# Reshaping a minibinder, side chain by side chain

Our target is a nucleotidyltransferase domain-containing protein from the Terrabacteria group.

Target sequence: MSSEKGKGEQVATKLPEGDLLQRILEKIVRGYAPERVILFGSYAYGEPRPESDIDLLIIKETERRPLERWVELKRLLRDRNRLIAVSPLVYTPEEVRERLAMGDMFLEEVLKSGEVLYERPSGSRQ

Starting minibinder: MTELERILREYPPGRAAYILQNRLFDAVYDGDADLIEEIREVVDRYPDRFPPDDLRELRRALREPR

The two are predicted to dock like this:
Amino acid sequence: MSSEKGKGEQVATKLPEGDLLQRILEKIVRGYAPERVILFGSYAYGEPRPESDIDLLIIKETERRPLERWVELKRLLRDRNRLIAVSPLVYTPEEVRERLAMGDMFLEEVLKSGEVLYERPSGSRQ
Amino acid sequence: MTELERILREYPPGRAAYILQNRLFDAVYDGDADLIEEIREVVDRYPDRFPPDDLRELRRALREPR
Repeated sequence: MSSEKGKGEQVATKLPEGDLLQRILEKIVRGYAPERVILFGSYAYGEPRPESDIDLLIIKETERRPLERWVELKRLLRDRNRLIAVSPLVYTPEEVRERLAMGDMFLEEVLKSGEVLYERPSGSRQ
Repeated sequence: MTELERILREYPPGRAAYILQNRLFDAVYDGDADLIEEIREVVDRYPDRFPPDDLRELRRALREPR
């Protein structure tokens, strides 16, 4: 029987930033209302170092330009007491589909190997 | 070899582009003109190292802000 089960919550003892990730996620969900948030990079499938950024793919319906989306998240996540930076990547669902259709291997890896931290319930959209 | 050049060498093109985009957005947000110029030089010098869509987005962000 496998000793590991699904995702959505990391064991705090192995990733001491577990409470930090949860607080960041709560700010994003409440303040930005994304469709999905995916953790990737060293915190998802590598060995994070103290200076490593928390890499997040955020899928959000928006008419904003990429820099504007980034600024919105930067302001929302501003925390003078946090030493670990967050590096957001914000695509719309359409942009995700378009990039995958064009063979974006980086995005393919993020979606395949990343850890889904949040997904908007499909019932709420119906 | 500069740190930005090392990023282009060490990472696959898509990931390198992601890292540089975040560096560029931070530099724009902070008003770090020296870093913006360093990023511009790397993008101009090595355009073939970037996927086409990522190159376009980097170049758009490198144009003068409003």

Every structure and outcome here is computed, so each verdict comes from a prediction and none from an experiment.

## 1. R15N and N22T

We take the starting binder as our template and make two changes in helix 2, R15N and N22T. The design ranks far worse. In the template, Arg15 rests against target Phe106, while Asn22 touches target Ser87 and hydrogen-bonds to Trp70 and the Pro88 backbone. The shorter replacements may fall short of these partners, but the variant cannot be placed reliably, so that remains a guess.

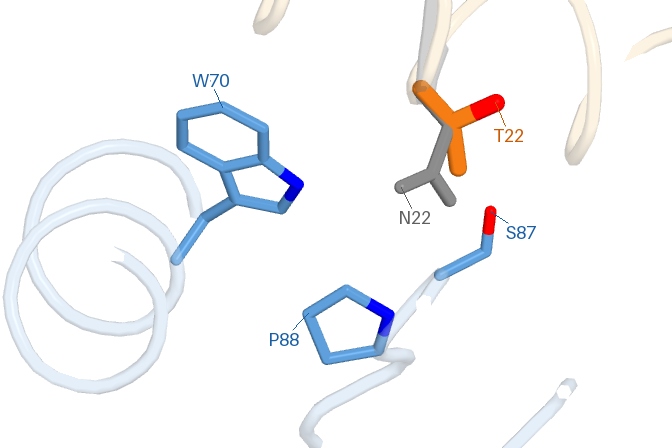
N22T laid onto the template's pose, with the old side chain gray, the new one orange and target Trp70, Ser87 and Pro88 blue. In every panel, a dashed line is a polar contact in that particular model; the description keeps to bonds found in a majority of the models.

## 2. Y18A and E57F

Next come Y18A in helix 2 and E57F in helix 4, giving a much poorer predicted binder. The template's Tyr18 sits among target Phe40, Leu89 and Phe106, hydrogen-bonding to Asp55 and the Ser87 backbone. Binder Glu57 only grazes target Pro66. Losing the tyrosine ring seems the likelier problem, though we have no trustworthy complex to inspect.

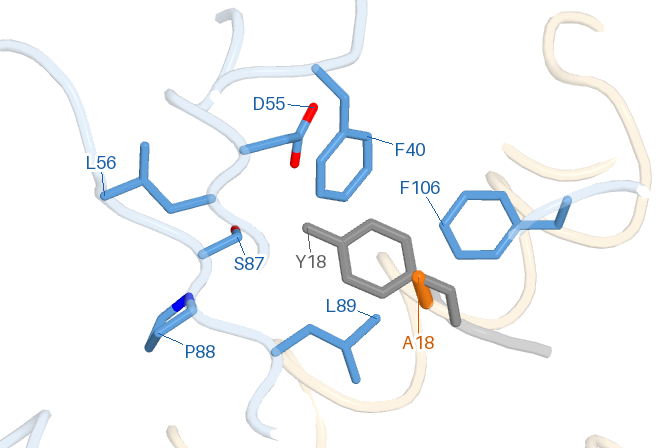
Y18A amid target Phe40, Asp55, Ser87, Leu89 and Phe106.

## 3. D26E and D48S

Now we pair D26E in helix 2 with D48S in a loop, and the design ranks better. Binder Asp26 lies against target Trp70 and forms a salt bridge with Lys74. The longer glutamate keeps the tryptophan contact, loses the bridge and approaches the target's similarly charged Asp53. Binder position 48 has no lasting partner either way. These contacts don't explain the gain, but both changes enter the template.

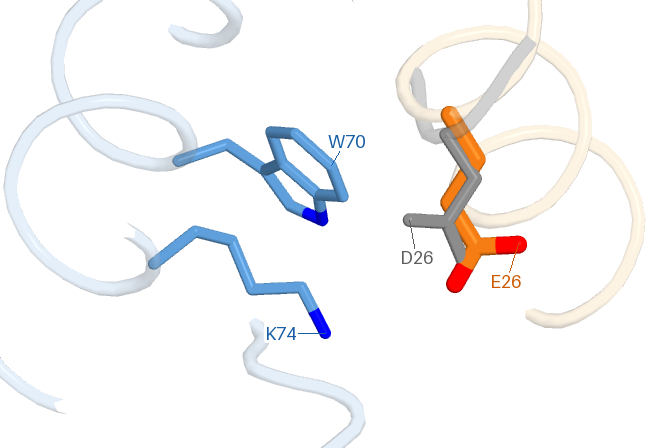
D26E beside target Trp70 and Lys74.

## 4. F25K and D54Q

With F25K in helix 2 and D54Q in helix 4, we get a far poorer predicted binder. The template's Phe25 covers a hydrophobic, helical patch of the target: Pro66, Leu67 and Trp70. Binder Asp54 forms a salt bridge with target Arg99, though it also lies near the target's negative Asp104. Putting charge on the patch or removing the bridge could each hurt; the variant's placement is too uncertain to say more.

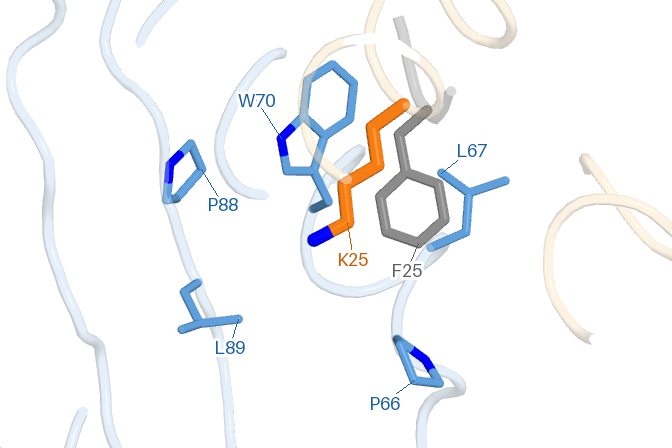
F25K with target Pro66, Leu67 and Trp70.

## 5. Q21K and N22L

Here we change neighbors in helix 2, Q21K and N22L. This design ranks worse. Binder Gln21 just brushes target Leu89, whereas lysine brings a positive charge near target Arg99. Binder Leu22 still meets target Ser87, but cannot make asparagine's hydrogen bonds to Trp70 and Pro88. Repulsion and lost hydrogen bonding are both plausible costs.

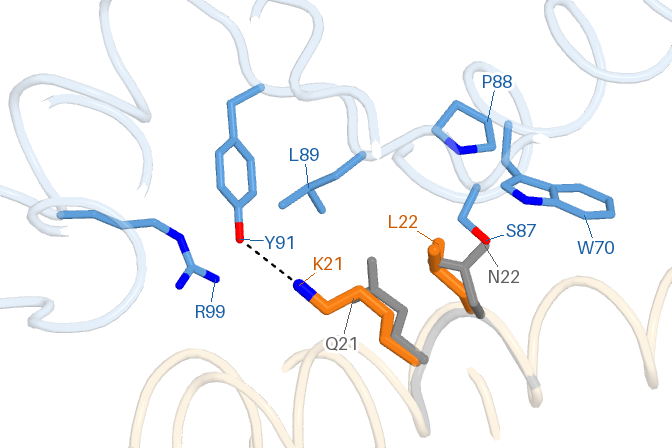
N22L and Q21K near target Trp70, Ser87, Pro88, Leu89 and Arg99.

## 6. Y18L and E57M

What about Y18L with E57M? The pair ranks far worse. Binder Leu18 retains target Phe40, Leu89 and Phe106, but gives up Asp55 and Ser87, while binder position 57 stays marginal. Elsewhere, binder Arg15 gains a salt bridge to target Asp55, and binder Arg60 nears the positive target Arg65. Perhaps being hydrophobic is not enough at position 18, and the site prefers a broad, flat ring.

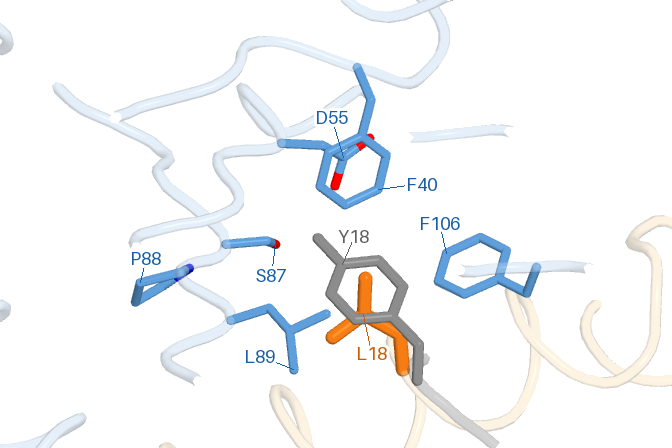
Y18L surrounded by target Phe40, Asp55, Ser87, Leu89 and Phe106.

## 7. F25R and Y29I

F25R and Y29I replace two rings a turn apart on helix 2, and the result is a much poorer predicted binder. Binder Arg25 keeps target Leu67 and Trp70 but loses Pro66. Binder Ile29 keeps target Trp70 but loses Val71. The salt bridge from binder Glu64 to target Arg65 also disappears. Thinner coverage of the hydrophobic patch is a reasonable reading, although we cannot divide the blame.

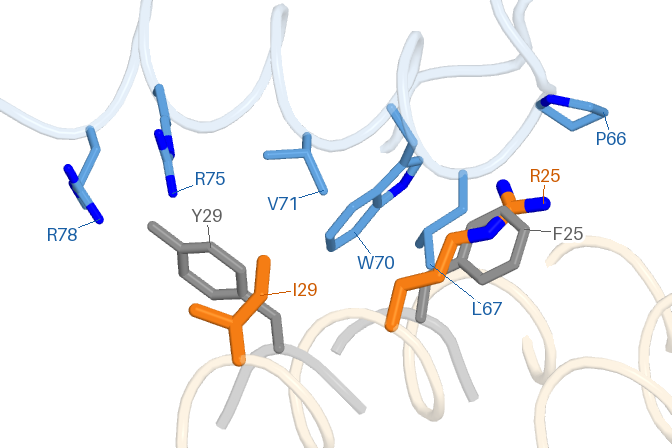
F25R and Y29I opposite target Pro66, Leu67, Trp70 and Val71.

## 8. Q21L and F25I

Staying on helix 2, we try Q21L and F25I. The design ranks far worse and yields no dependable arrangement of the two chains. Since the template's Gln21 hardly engages the target, suspicion falls on position 25. Isoleucine is hydrophobic, but it is short and branches near the backbone, so it may not span the patch as phenylalanine does.

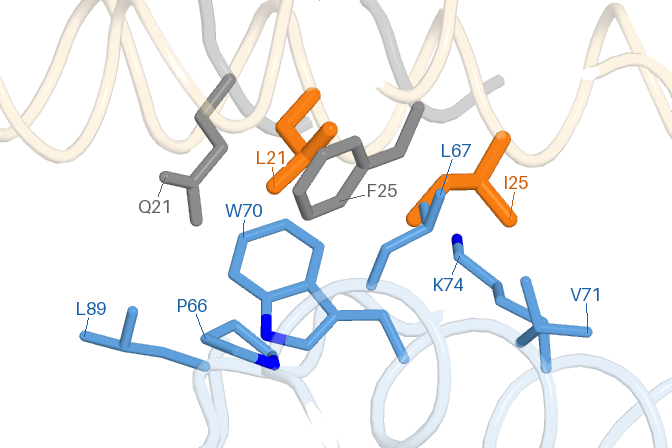
F25I and Q21L with target Pro66, Leu67, Trp70 and Leu89.

## 9. Q21M and E64Q

Combining Q21M with the loop change E64Q leaves the ranking about the same. Binder position 21 loses its faint contact with target Leu89, and binder position 64 trades its salt bridge with target Arg65 for a glancing touch. Notice that a modelled salt bridge can apparently be dispensable. We keep our template.

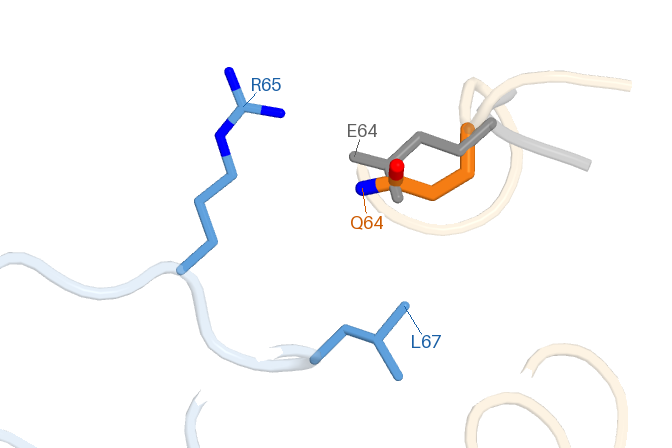
E64Q alongside target Arg65 and Leu67.

## 10. F25Q and D53N

Our next design carries F25Q and, in helix 4, D53N. It is a far poorer predicted binder. Binder Gln25 keeps target Leu67 and Trp70, even hydrogen-bonding to the latter, but loses Pro66. The bridge from binder Glu64 to target Arg65 goes too, while binder Asn53 meets target Met102 just as aspartate does. This suggests that a new hydrogen bond cannot replace the ring's nonpolar coverage.

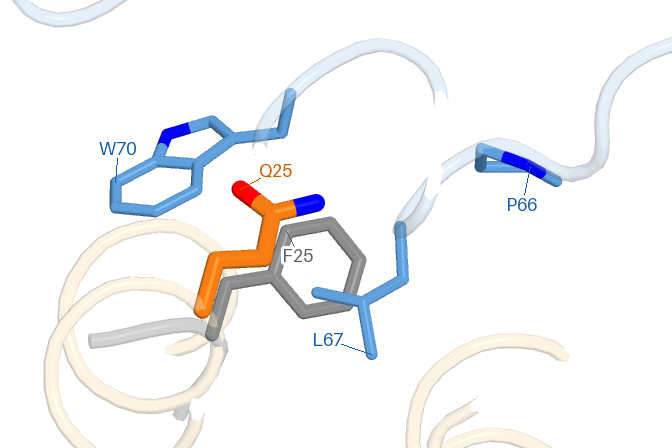
F25Q facing target Pro66, Leu67 and Trp70.

## 11. Y18F and D53L

Now take Y18F with D53L. This is a better predicted binder. Without the hydroxyl, binder Phe18 loses the hydrogen bonds to target Asp55 and Ser87, yet it touches both residues and stays among Phe40, Leu89 and Phe106. Target Asp55 gains a salt bridge from binder Arg15.

Meanwhile, binder Leu53 adds target Arg99 to its Met102 contact, and leucine plausibly suits methionine and the nonpolar stem of arginine. Either change could supply the gain, and we carry both into the template.

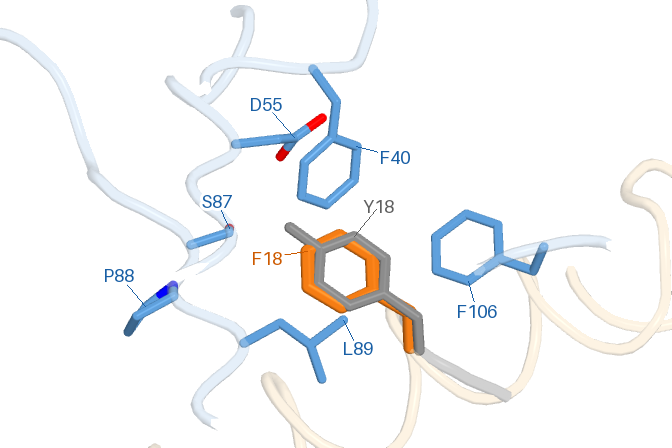
Y18F among target Phe40, Asp55, Ser87, Leu89 and Phe106.

## 12. G14R and F18P

G14R and F18P, both in helix 2, make the design rank far worse. Binder Gly14 skims target Phe106, while the incoming arginine lies against target Asp104. At binder position 18, proline retains only target Leu89 from the ring's whole neighborhood. Proline also lacks the backbone NH that a helix uses for hydrogen bonding, so it may both vacate the site and strain the helix.

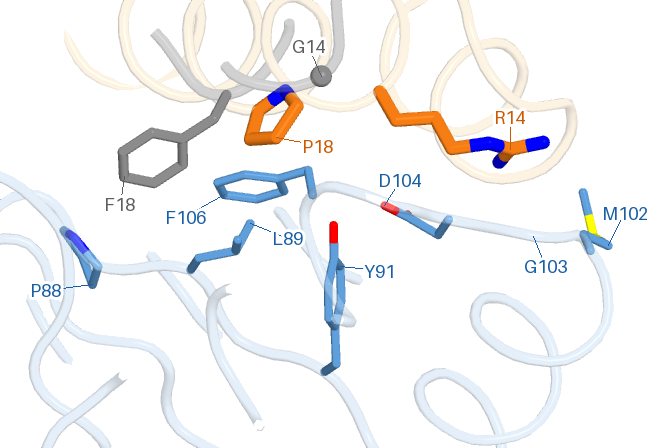
F18P and G14R with target Leu89, Asp104 and Phe106.

## 13. L53F and R60N

Over in helix 4, L53F and R60N give a design that ranks about level with the template. Binder Phe53 meets target Arg99 and Met102, as leucine does, and binder position 60 has no consistent contact before or after. Salt bridges appear from binder Glu26 to target Lys74 and from binder Glu57 to target Arg99, without evident benefit. The template stands.

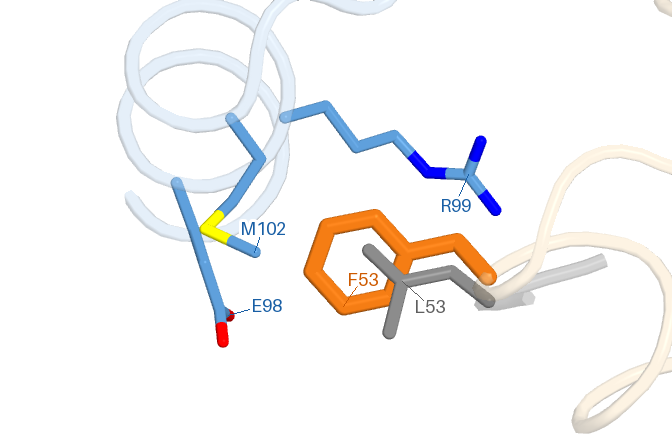
L53F next to target Glu98, Arg99 and Met102.

## 14. F25A and L53F

Pair L53F with F25A, and we have a poorer predicted binder. Binder Ala25 reaches only target Trp70, losing Pro66 and Leu67, while position 53 keeps its partners. Because L53F appears tolerated in design 13, the missing ring at 25 is the probable cause. Binder Val28 now touches target Leu67, which might cushion the loss.

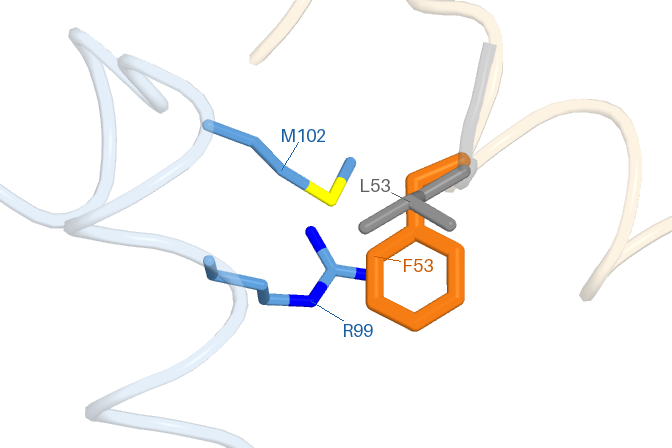
L53F with target Arg99 and Met102.

## 15. R15L and L53F

This time L53F comes with R15L, and the design ranks far worse. The template's Arg15 forms a salt bridge with target Asp55 and leans on Phe106; leucine makes only faint contact with those two and Phe40. Binder Phe53 adds target Glu98, and binder Phe25 adds target Leu89, without rescuing the design. We can infer that arginine's combination of reach and charge matters.

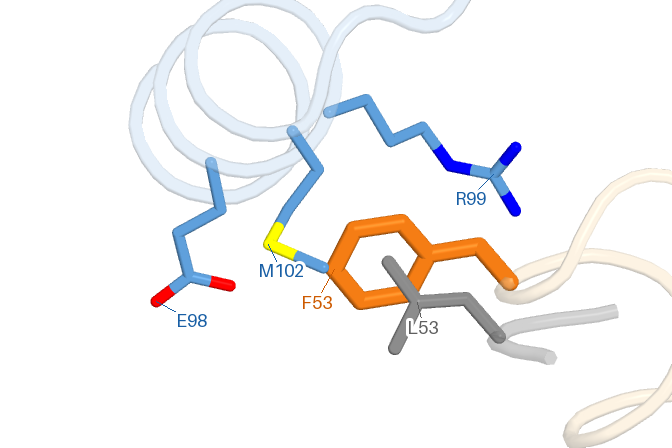
L53F against target Glu98, Arg99 and Met102.

## 16. F18Y and F25Y

F18Y and F25Y each add a hydroxyl to a ring, and the ranking is essentially unchanged. Binder Tyr18 regains its hydrogen bonds to target Asp55 and the Ser87 backbone, and binder Tyr25 covers the same patch as phenylalanine. Binder Glu26 also pairs with target Lys74, and binder Glu57 meets target Pro66. The rings seem to count for more than the hydroxyls, and the template stays.

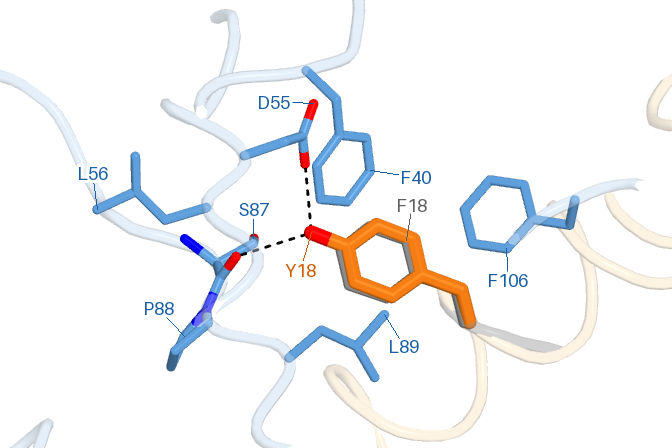
F18Y near target Phe40, Asp55, Ser87, Leu89 and Phe106.

## What this target wants

The best overall is design 11, carrying Y18F, D26E, D48S and D53L. It ranks far better than the start, and its interface is predicted with confidence.

Final sequence: MTELERILREYPPGRAAFILQNRLFEAVYDGDADLIEEIREVVDRYPSRFPPLDLRELRRALREPR

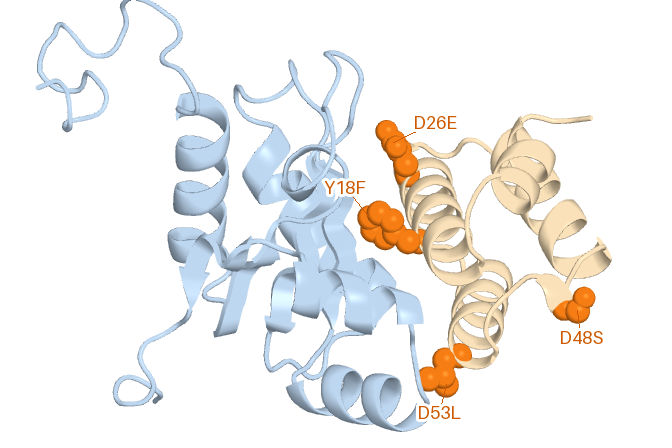
The final complex, with the target pale blue, the binder pale orange and side chains that differ from the start as orange spheres.

So what do the predictions favor? Above all, they favor a binder whose helix 2 presents two aromatic rings. Position 18 sits among target Phe40, Leu89 and Phe106, and position 25 covers target Pro66, Leu67 and Trp70. Phenylalanine or tyrosine appears to serve at either.

Around these, the predictions favor keeping a long, positive Arg15 for target Asp55 and Phe106, a hydrogen-bonding Asn22 for target Trp70 and the Pro88 backbone, and an aromatic Tyr29 for target Trp70, Val71 and Arg78. Binder Glu26 also flanks target Trp70. On helix 4, the preferred design sets a hydrophobic residue 53 against target Arg99 and Met102, with binder Asp54 pairing with that arginine. Binder positions 60 and 64 look more forgiving.

Because the changes come in pairs, these individual roles are inferences. With that caution, the predictions argue against small, aliphatic or proline replacements at binder position 18, against charged, polar or aliphatic side chains that remove the ring at 25, and against stripping the polar groups from 15 and 22.